Substitutions in a nanobody designed against a DUF4242 domain-containing protein

Target, a DUF4242 domain-containing protein from Bacillales: MPIYYFTFDAIPFSDNPEKKDCAGAYVCCWVDSIDVNFALAKAKGYMNSEGWEVIKVEEQFIATREQYEDDPENEDALECYDEAVSEGESAIFYIWPYDD

Starting nanobody (VHH), numbered sequentially along the chain: ELQLVESGGGLVQAGGSLTVSCAASGFTDSSYAMGWSRQAPGKERELVAGILPPGFTFYADTVKGRFTISRDNAKNTLYLQMNSLKPEDTAMYYCARGGLISPGNRYGAHYWGQGTQVTVSG

Modelled complex:
């Protein structure tokens, strides 16, 4: 089953504990799916379940394990790819502070 | 002790180019994003560019195609190459480290430097 990758811009829902400390997140998301439309819906549902509203899709493509192999910089991405293969989805959230 | 020190700001003519740098020290974890924010007088700080550990980059629509973010891991230094500069790019530019949250790891800390001024005249 293909693994779809998305880069999301996201903001926390009002009941998300992270809302007090961040303006938003840039999220790397991997999902297994049969096509891009189901993949996007699944990825957004996963973001919502984690307390985040997707406001923009910055990037999307079909990921391959090869693109992450043999690069120490990609170790976390490779783990997330493999988790999406086994569990159906995975994400890394990179959160940013509120402006002062 | 995480420290982020920006440098390379200055005065440049509209249409010109400038590179700002961020020297990072005190990092003990490779699972972090780095980026650049800017704040113009009287405006909110905005995130202009970022680079994620997998190597993916992102840009605000207002700078896309003109700015390029890059990282030299050997020097632990983040760069922002700014081309085709406009007066609207005038701002204090801040280097930032984003926090990491993943299902197995939650790191909420965020860091930014004191900034470097970029002024675009003309």
């Amino acid at each position: 089953m293909p693994i779809y990758y998305f880069t999301f811009d996201a903001i926390p829902f009002s009941d998300n504990p992270e809302k007090k400390d961040c303006a938003g997140a840039y999220v790397c998301c991997w999902v297994d799916s049969i096509d891009v439309n189901f993949a996007l819906a699944k990825a957004k549902g996963y973001m919502n379940s984690e307390g985040w509203e997707v406001i923009k899709v910055e990037e999307q493509f079909i990921a391959t394990r090869e693109q992450y192999e043999d690069d120490p910089e990609n170790e976390d991405a490779l783990e997330c790819y493999d988790e999406a293969v086994s569990e159906g989805e995975s994400a890394i959230f990179y959160i940013w502070p509120y402006d002062d | 002790e995480l420290q982020l020190v920006e440098s390379g700001g200055g005065l440049v003519q509209a249409g010109g180019s400038l590179t700002v740098s961020c020297a990072a020290s005190g990092f003990t974890d490779s699972s972090y994003a780095m980026g650049w924010s800017r704040q113009a007088p009287g405006k909110e700080r905005e995130l202009v560019a970022g680079i994620l550990p997998p190597g993916f980059t992102f840009y605000a629509d207002t700078v896309k195609g003109r700015f390029t973010i890059s990282r030299d891991n050997a020097k632990n230094t983040l760069y922002l190459q700014m081309n085709s500069l406009k007066p609207e790019d005038t701002a204090m530019y801040y280097c930032a480290r984003g926090g990491l949250i993943s299902p197995g790891n939650r790191y909420g800390a965020h860091y930014w430097g004191q900034g470097t001024q970029v002024t675009v005249s003309g």

The structures and binding effects described here, however plausible, were computed and not measured.

Design 1. The starting nanobody served as the first parent, and its CDR2 residue Phe56 was changed to Val. The parent had no reliable placement on the target, so no contacts could be assigned to Phe56. In this variant, the binder's predicted hold on the target was weaker. Its placement was also uncertain, leaving no structural explanation, and Phe56 was kept.

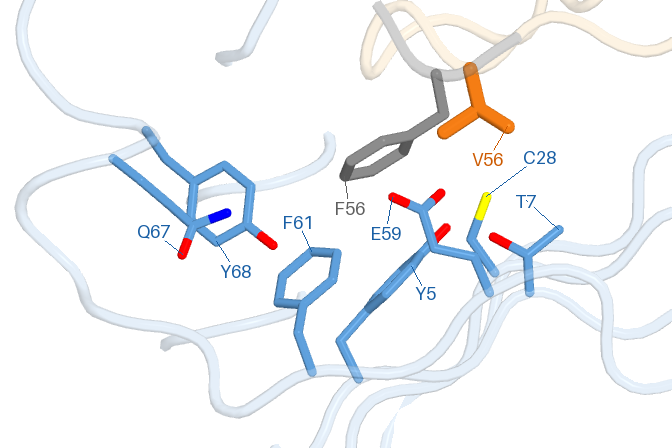
Binder Phe56 to Val, with the old side chain in gray, the new one in orange and target residues, including Tyr5, Thr7, Cys28 and Glu59, in blue. Dashes in these pictures mark polar contacts in a single prediction; a bond that most other predictions lack is treated as absent in the text.

Design 2. The substitution was Gly99 to Tyr in CDR3, at a position with no assignable contacts. It had little consequence for predicted complex formation. With the binding geometry still unresolved, the fit of the added ring could not be judged, and Gly99 was kept.

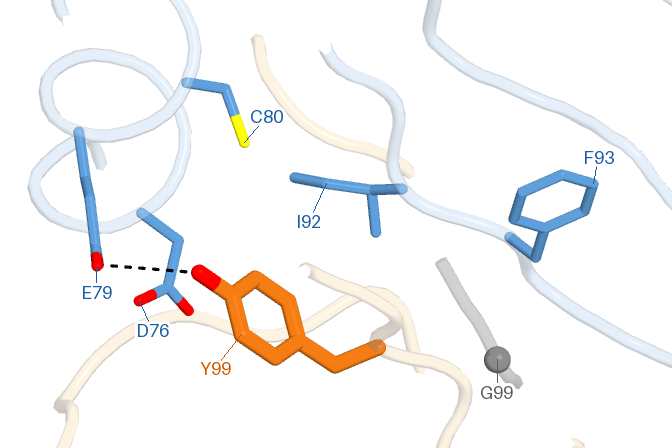
Binder Gly99 to Tyr, with the old binder laid onto the new pose, near target Asp76, Glu79, Cys80, Ile92 and Phe93.

Design 3. In CDR2, Gly55, whose target neighbours were likewise undefined, was changed to Thr. Interaction with the target was predicted to be essentially unaffected. The branched side chain brought no dependable binding mode, and the parent was retained.

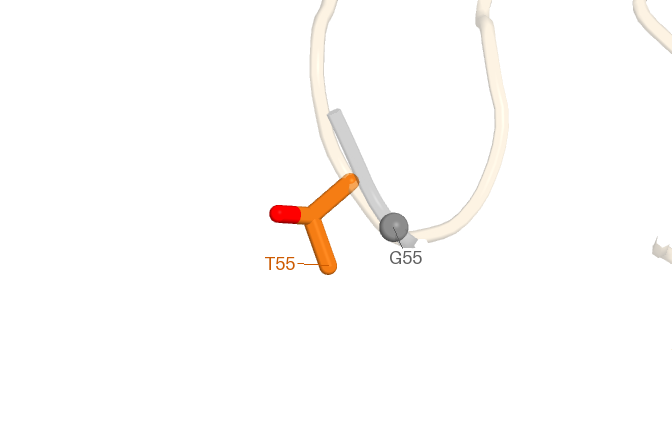
Binder Gly55 to Thr, with no target residue near enough to be drawn.

Design 4. Leu100 in CDR3, also without defined partners, was changed to Met. According to the model, this left recognition of the target about the same. The exchange preserved hydrophobic character, but the complex remained too uncertain to interpret. Leu100 was kept.

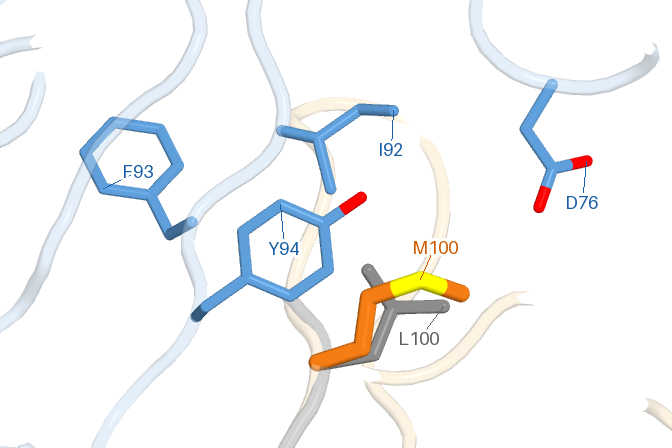
Binder Leu100 to Met, near target Asp76, Ile92, Phe93 and Tyr94.

Design 5. Tyr32 in CDR1, for which no contacts could be established, was changed to Arg. Compared with the parent, the variant gave roughly equivalent predicted binding. Arg32 made no persistent contact with the target, which may be why a positive charge brought no benefit against this acidic protein. It was not carried forward.

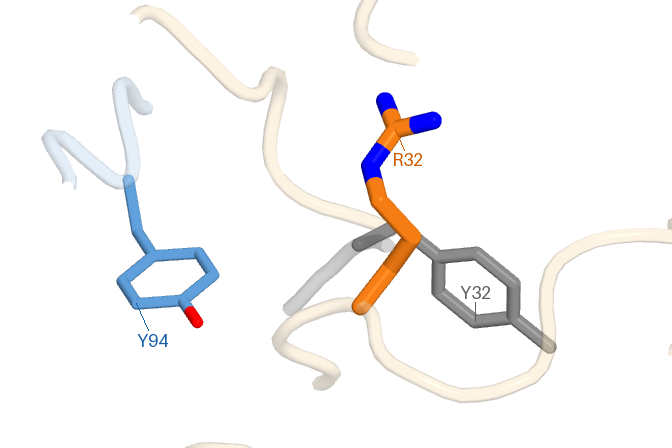
Binder Tyr32 to Arg, near target Tyr94.

Design 6. His110 in CDR3 was changed to Phe, again in a parent with no settled interface. The model judged the variant a greatly improved binder. The complex was now well defined, with Phe110 resting against target Ile95, Trp96 and Pro97. This nonpolar patch at the end of a strand probably suited a phenyl ring better than the more polar imidazole. The design became the parent.

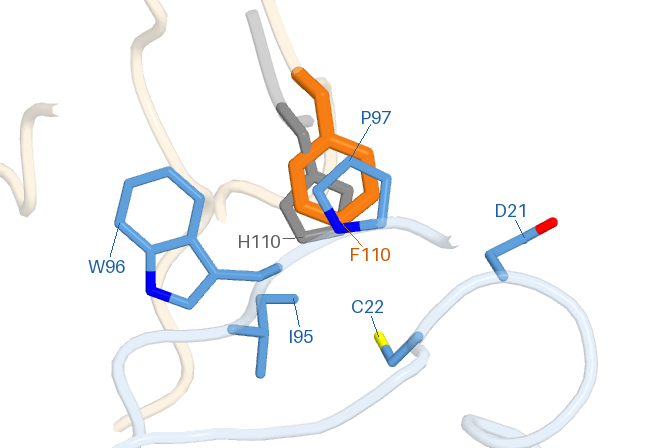
Binder His110 to Phe, near target Asp21, Cys22, Ile95, Trp96 and Pro97.

Design 7. Gly98 in CDR3, which only grazed target Ile95 and Trp96, was changed to Met. The binder's modelled hold on the target was weaker. Met98 lay against target Tyr94 and Trp96, but binder Ala33, Glu44 and Phe56 lost their respective contacts with target Trp96, Asp100 and Tyr26. Binder Arg71 gained a salt bridge to target Glu73, while binder Lys64 approached the like charge of target Lys56. The added bulk appeared to have shifted the nanobody, and Gly98 was kept.

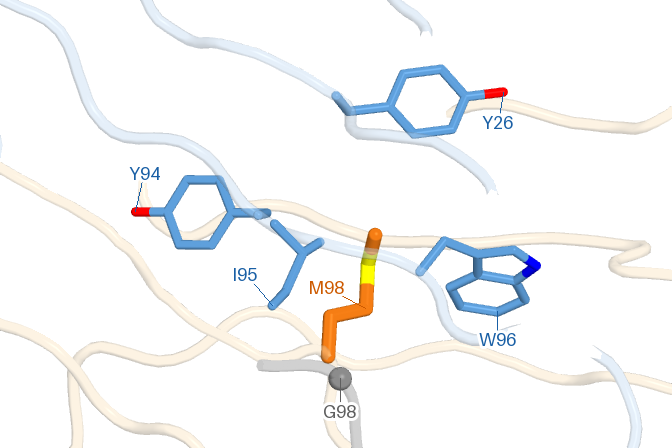
Binder Gly98 to Met, near target Tyr26, Tyr94, Ile95 and Trp96.

Design 8. Phe58 in CDR2, which packed against target Tyr26 and Trp96, was changed to Ile. The predicted consequence for complex formation was a large loss. Ile58 reached only Tyr26. Binder Ala96 picked up contact with target Trp96, but binder Glu44, Pro54 and Phe56 parted from target Asp100, Cys28 and Tyr26, respectively. A flat ring probably spanned the two target aromatics in a way the shorter, branched chain could not. Phe58 was kept.

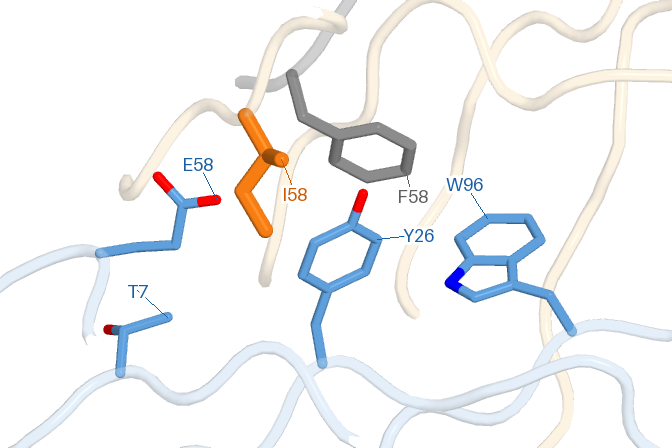
Binder Phe58 to Ile, near target Thr7, Tyr26, Glu58 and Trp96.

Design 9. Pro54 in CDR2, which touched target Cys28, was changed to Leu. Interaction with the target was predicted to be strongly favoured. Leu54 reached target Tyr5 and Trp30 on the strands and Tyr68 and Ala77 on the helices, and binder framework residue Arg45 gained a main-chain hydrogen bond with target Asp100. Leucine probably filled a hydrophobic recess that proline was too compact to occupy. This design became the parent.

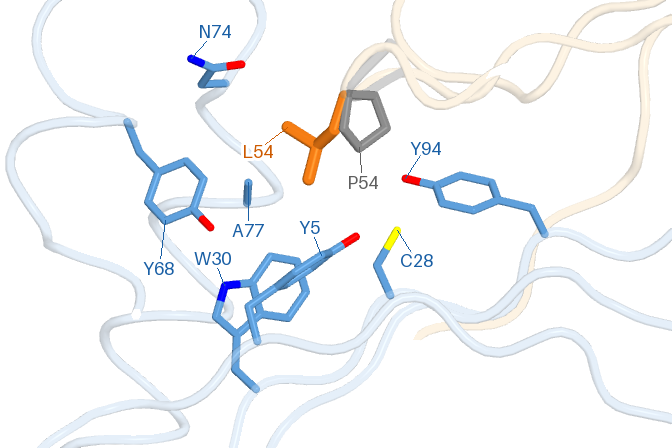
Binder Pro54 to Leu, near target Tyr5, Cys28, Trp30, Tyr68 and Ala77.

Design 10. Gly99 in CDR3, whose backbone was hydrogen-bonded to that of target Ile95, was changed to Ser. According to the model, recognition of the target was severely impaired. Ser99 kept the bond, but binder Glu44 and Arg45 lost their packing on target Asp100, and the Arg45 main-chain bond disappeared. The local contacts did not explain this, although the loop may have needed the conformational freedom of glycine. Tyr had been tolerated here, but in a parent with no defined interface to disturb. Gly99 was kept.

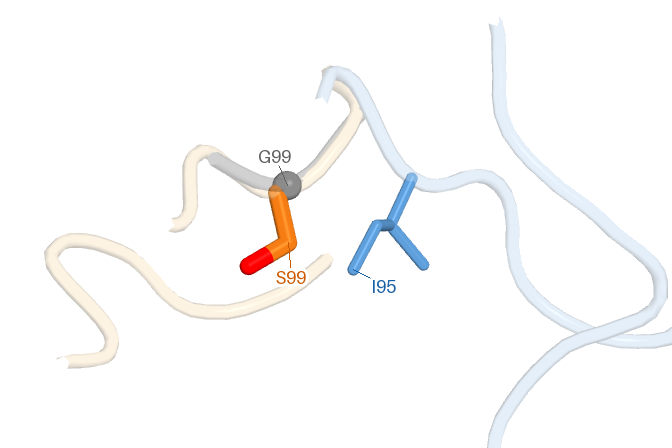
Binder Gly99 to Ser, beside target Ile95.

Design 11. Gly98 to Met was repeated in the parent carrying Leu54, where the glycine still lightly touched target Ile95 and Trp96. Relative to that parent, predicted binding was looser. Met98 only brushed target Tyr94, Ile95 and Trp96. Binder Ser31 gained a hydrogen bond to target Asp76, but binder Ala33 and Phe58 came off target Trp96, and binder Arg45 no longer packed against target Asp100. In both backgrounds, methionine seemed to disturb its neighbours' packing, and Gly98 was again kept.

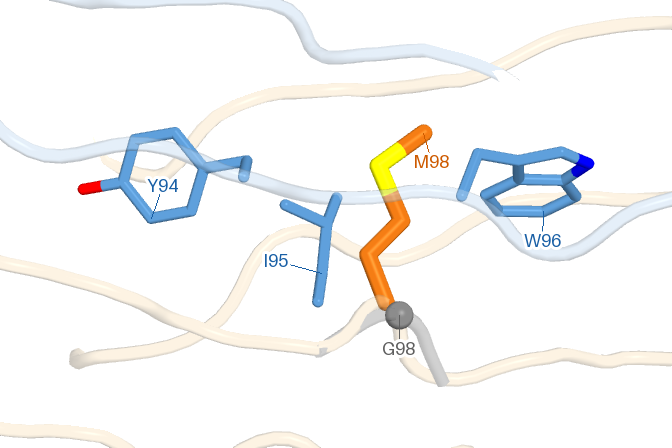
Binder Gly98 to Met, near target Tyr94, Ile95 and Trp96.

Design 12. Leu52 in CDR2, which sat against target Tyr26 and Tyr94, was changed to Phe. The computed verdict was a greatly impaired binder. Phe52 kept both partners and added target Trp96, while binder Pro103 and Phe110 gained contact with target Glu83 and Asp21. However, binder Ala33, Leu47 and Leu54 lost target Tyr94, Trp96 and Tyr68, respectively. The larger ring probably made its extra contact at the expense of the surrounding fit. Leu52 was kept.

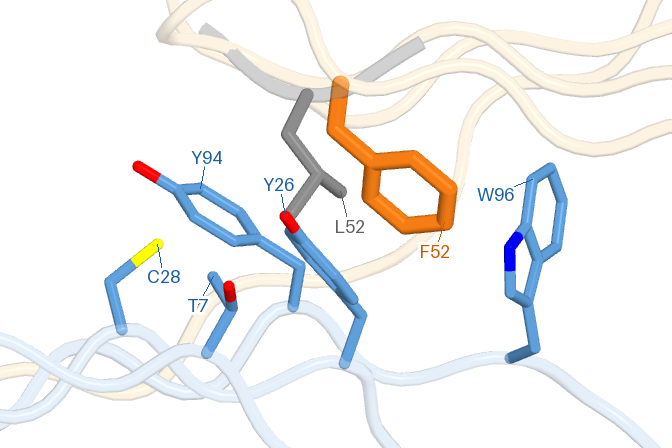
Binder Leu52 to Phe, near target Tyr26, Cys28, Tyr94 and Trp96.

Design 13. Phe56 to Lys in CDR2 was combined with Gly99 to Trp in CDR3. Phe56 had covered target Thr7, Tyr26, Glu58 and Glu59, and Gly99 had bonded to the backbone of target Ile95. The binder's predicted hold was far weaker, and it could no longer be placed reliably. Lost aromatic packing, crowding in CDR3 or both could have been responsible, but the effects could not be separated. Neither substitution was kept.

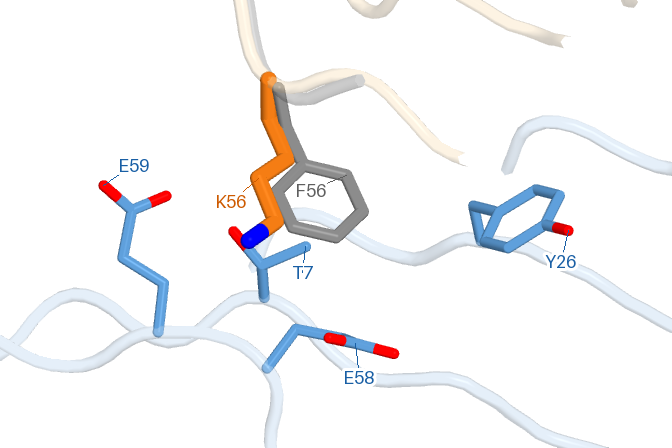
Binder Phe56 to Lys, one of the paired substitutions, near target Thr7, Tyr26, Glu58 and Glu59.

Design 14. Leu54 in CDR2, lodged among target Tyr5, Trp30, Tyr68 and Ala77, was changed to Asp. The result was a large loss in predicted complex formation. No trustworthy binding mode remained. Burying a carboxylate in a nonpolar recess of an acidic protein was probably costly, in keeping with the advantage of leucine over proline. Leu54 was kept.

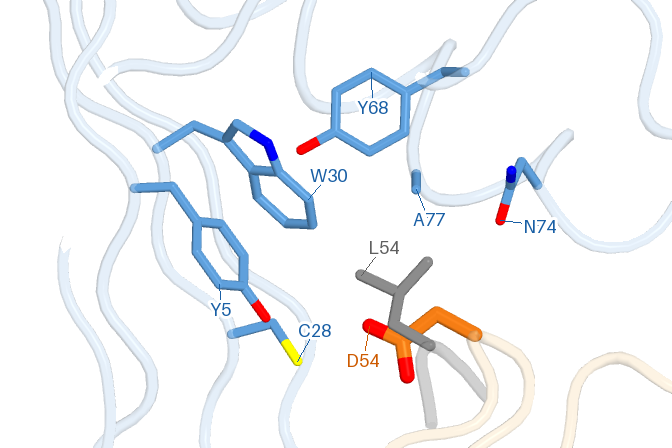
Binder Leu54 to Asp, near target Tyr5, Trp30, Tyr68 and Ala77.

Design 15. Gly104 in CDR3, which had no consistent target partner, was changed to Lys. The modelled interaction was neither clearly favoured nor disfavoured. Lys104 packed against target Glu79 and formed a salt bridge with it, and binder Pro103 met target Glu83. The costs of desolvating and ordering the lysine may have offset these contacts, as is common for surface ion pairs. The parent was retained.

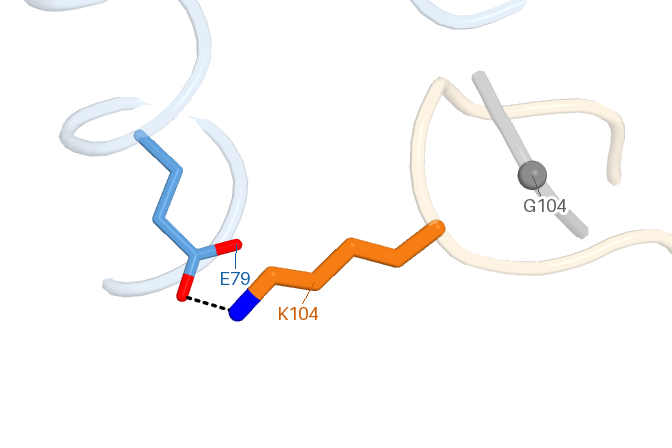
Binder Gly104 to Lys, beside target Glu79.

Design 16. Phe110 in CDR3, which rested on target Ile95, Trp96 and Pro97, was changed to Asp. The model indicated much poorer recognition of the target. Asp110 made no lasting contact, binder Trp112 left target Pro97, and binder Arg45 lost its main-chain bond to target Asp100. A hydrogen bond from binder Ser30 to target Glu73 and packing of binder Ala109 on target Pro97 did not compensate. Together with the histidine comparison, this suggested a need for a nonpolar side chain. Phe110 was kept.

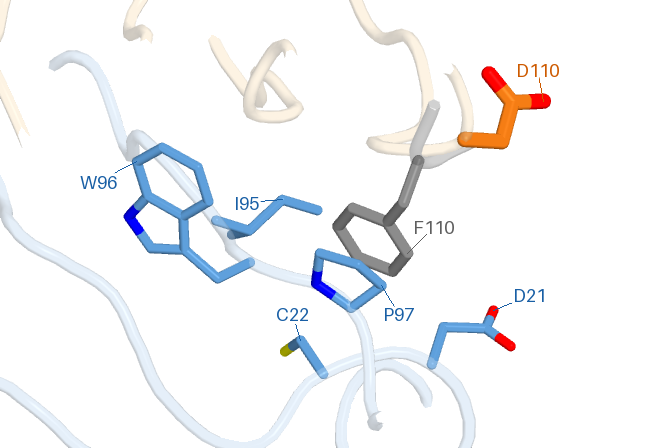
Binder Phe110 to Asp, near target Asp21, Ile95, Trp96 and Pro97.

Design 17. Asp29 to Phe in CDR1 was combined with Gly104 to Lys in CDR3. Neither original residue had a steady partner on the target. Compared with the parent, the pair produced tighter predicted binding. Lys104 again packed and formed a salt bridge with target Glu79, and binder Pro103 met target Cys80 and Glu83. Because Lys104 alone had made little difference, the gain appeared to depend on Phe29, by itself or in combination. Phe29 made no stable contact that would explain this, although removing a negative charge may have helped against an acidic target. The design became the parent.

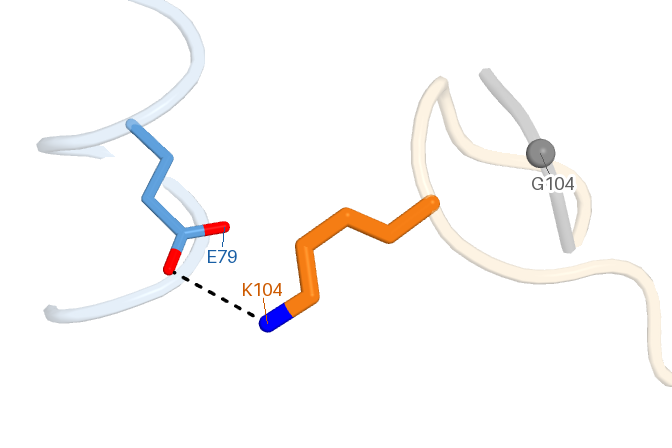
Binder Gly104 to Lys, one of the paired substitutions, beside target Glu79.

Design 18. Ser30 in CDR1, which packed against target Glu73, was changed to Asn. The model rated the variant a roughly equivalent binder. Asn30 only skimmed Glu73, suggesting that close packing here contributed little. Ser30 was kept.

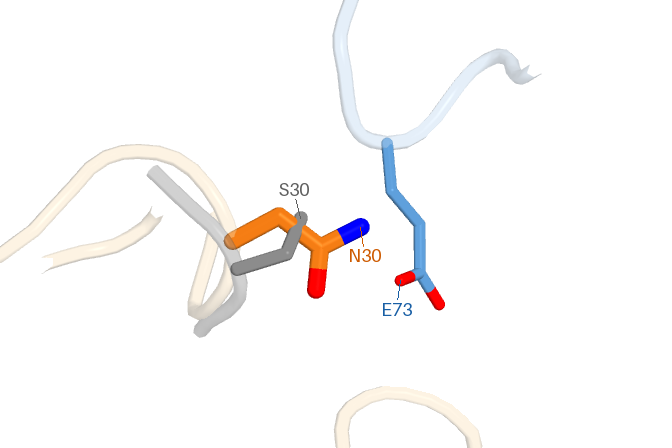
Binder Ser30 to Asn, beside target Glu73.

Design 17 ranked highest in the series, with predicted binding far better than that of the starting nanobody. It carried Asp29 to Phe, Pro54 to Leu, Gly104 to Lys and His110 to Phe.

Sequence of design 17: ELQLVESGGGLVQAGGSLTVSCAASGFTFSSYAMGWSRQAPGKERELVAGILPLGFTFYADTVKGRFTISRDNAKNTLYLQMNSLKPEDTAMYYCARGGLISPKNRYGAFYWGQGTQVTVSG

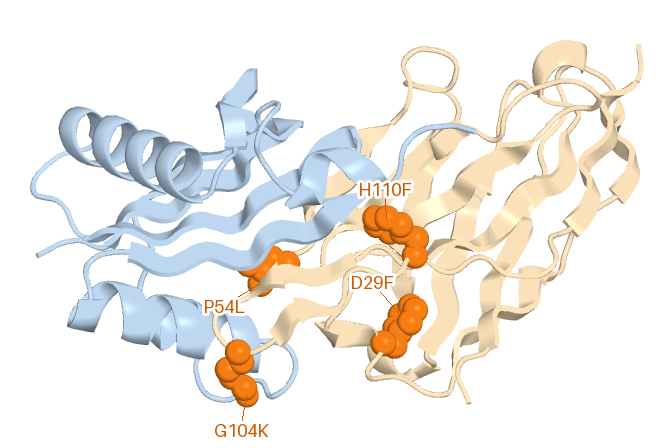
The whole complex of design 17, with the target in pale blue, the binder in pale orange and side chains that differ from the start as orange spheres.

The predictions favoured a binder that covered the target's aromatic strand residues with closely fitted nonpolar side chains. The largest gains came from leucine at binder position 54, against target Trp30, Tyr68 and Ala77, and phenylalanine at binder position 110, against target Ile95, Trp96 and Pro97. Binder Ala33, Leu52, Phe56 and Phe58 together covered target Tyr26, Tyr94 and Trp96. Shape mattered as well as hydrophobicity, since position 58 preferred phenylalanine to isoleucine, whereas position 52 preferred leucine to phenylalanine.

In the favoured model, CDR3 ran along a target strand, with binder Gly99 and Ile101 forming backbone hydrogen bonds to target Ile95 and Phe93, and nothing tried at positions 98 or 99 outperformed glycine. Binder Arg45, Lys104 and Arg106 paired with target Asp100, Glu79 and Glu18, although adding the Lys104 bridge alone gave no clear benefit. The predictions thus favoured preserving the nonpolar fit and backbone pairing, while avoiding aspartate at positions 54 and 110, loss of the ring at 58, and added bulk at 52, 98 and 99.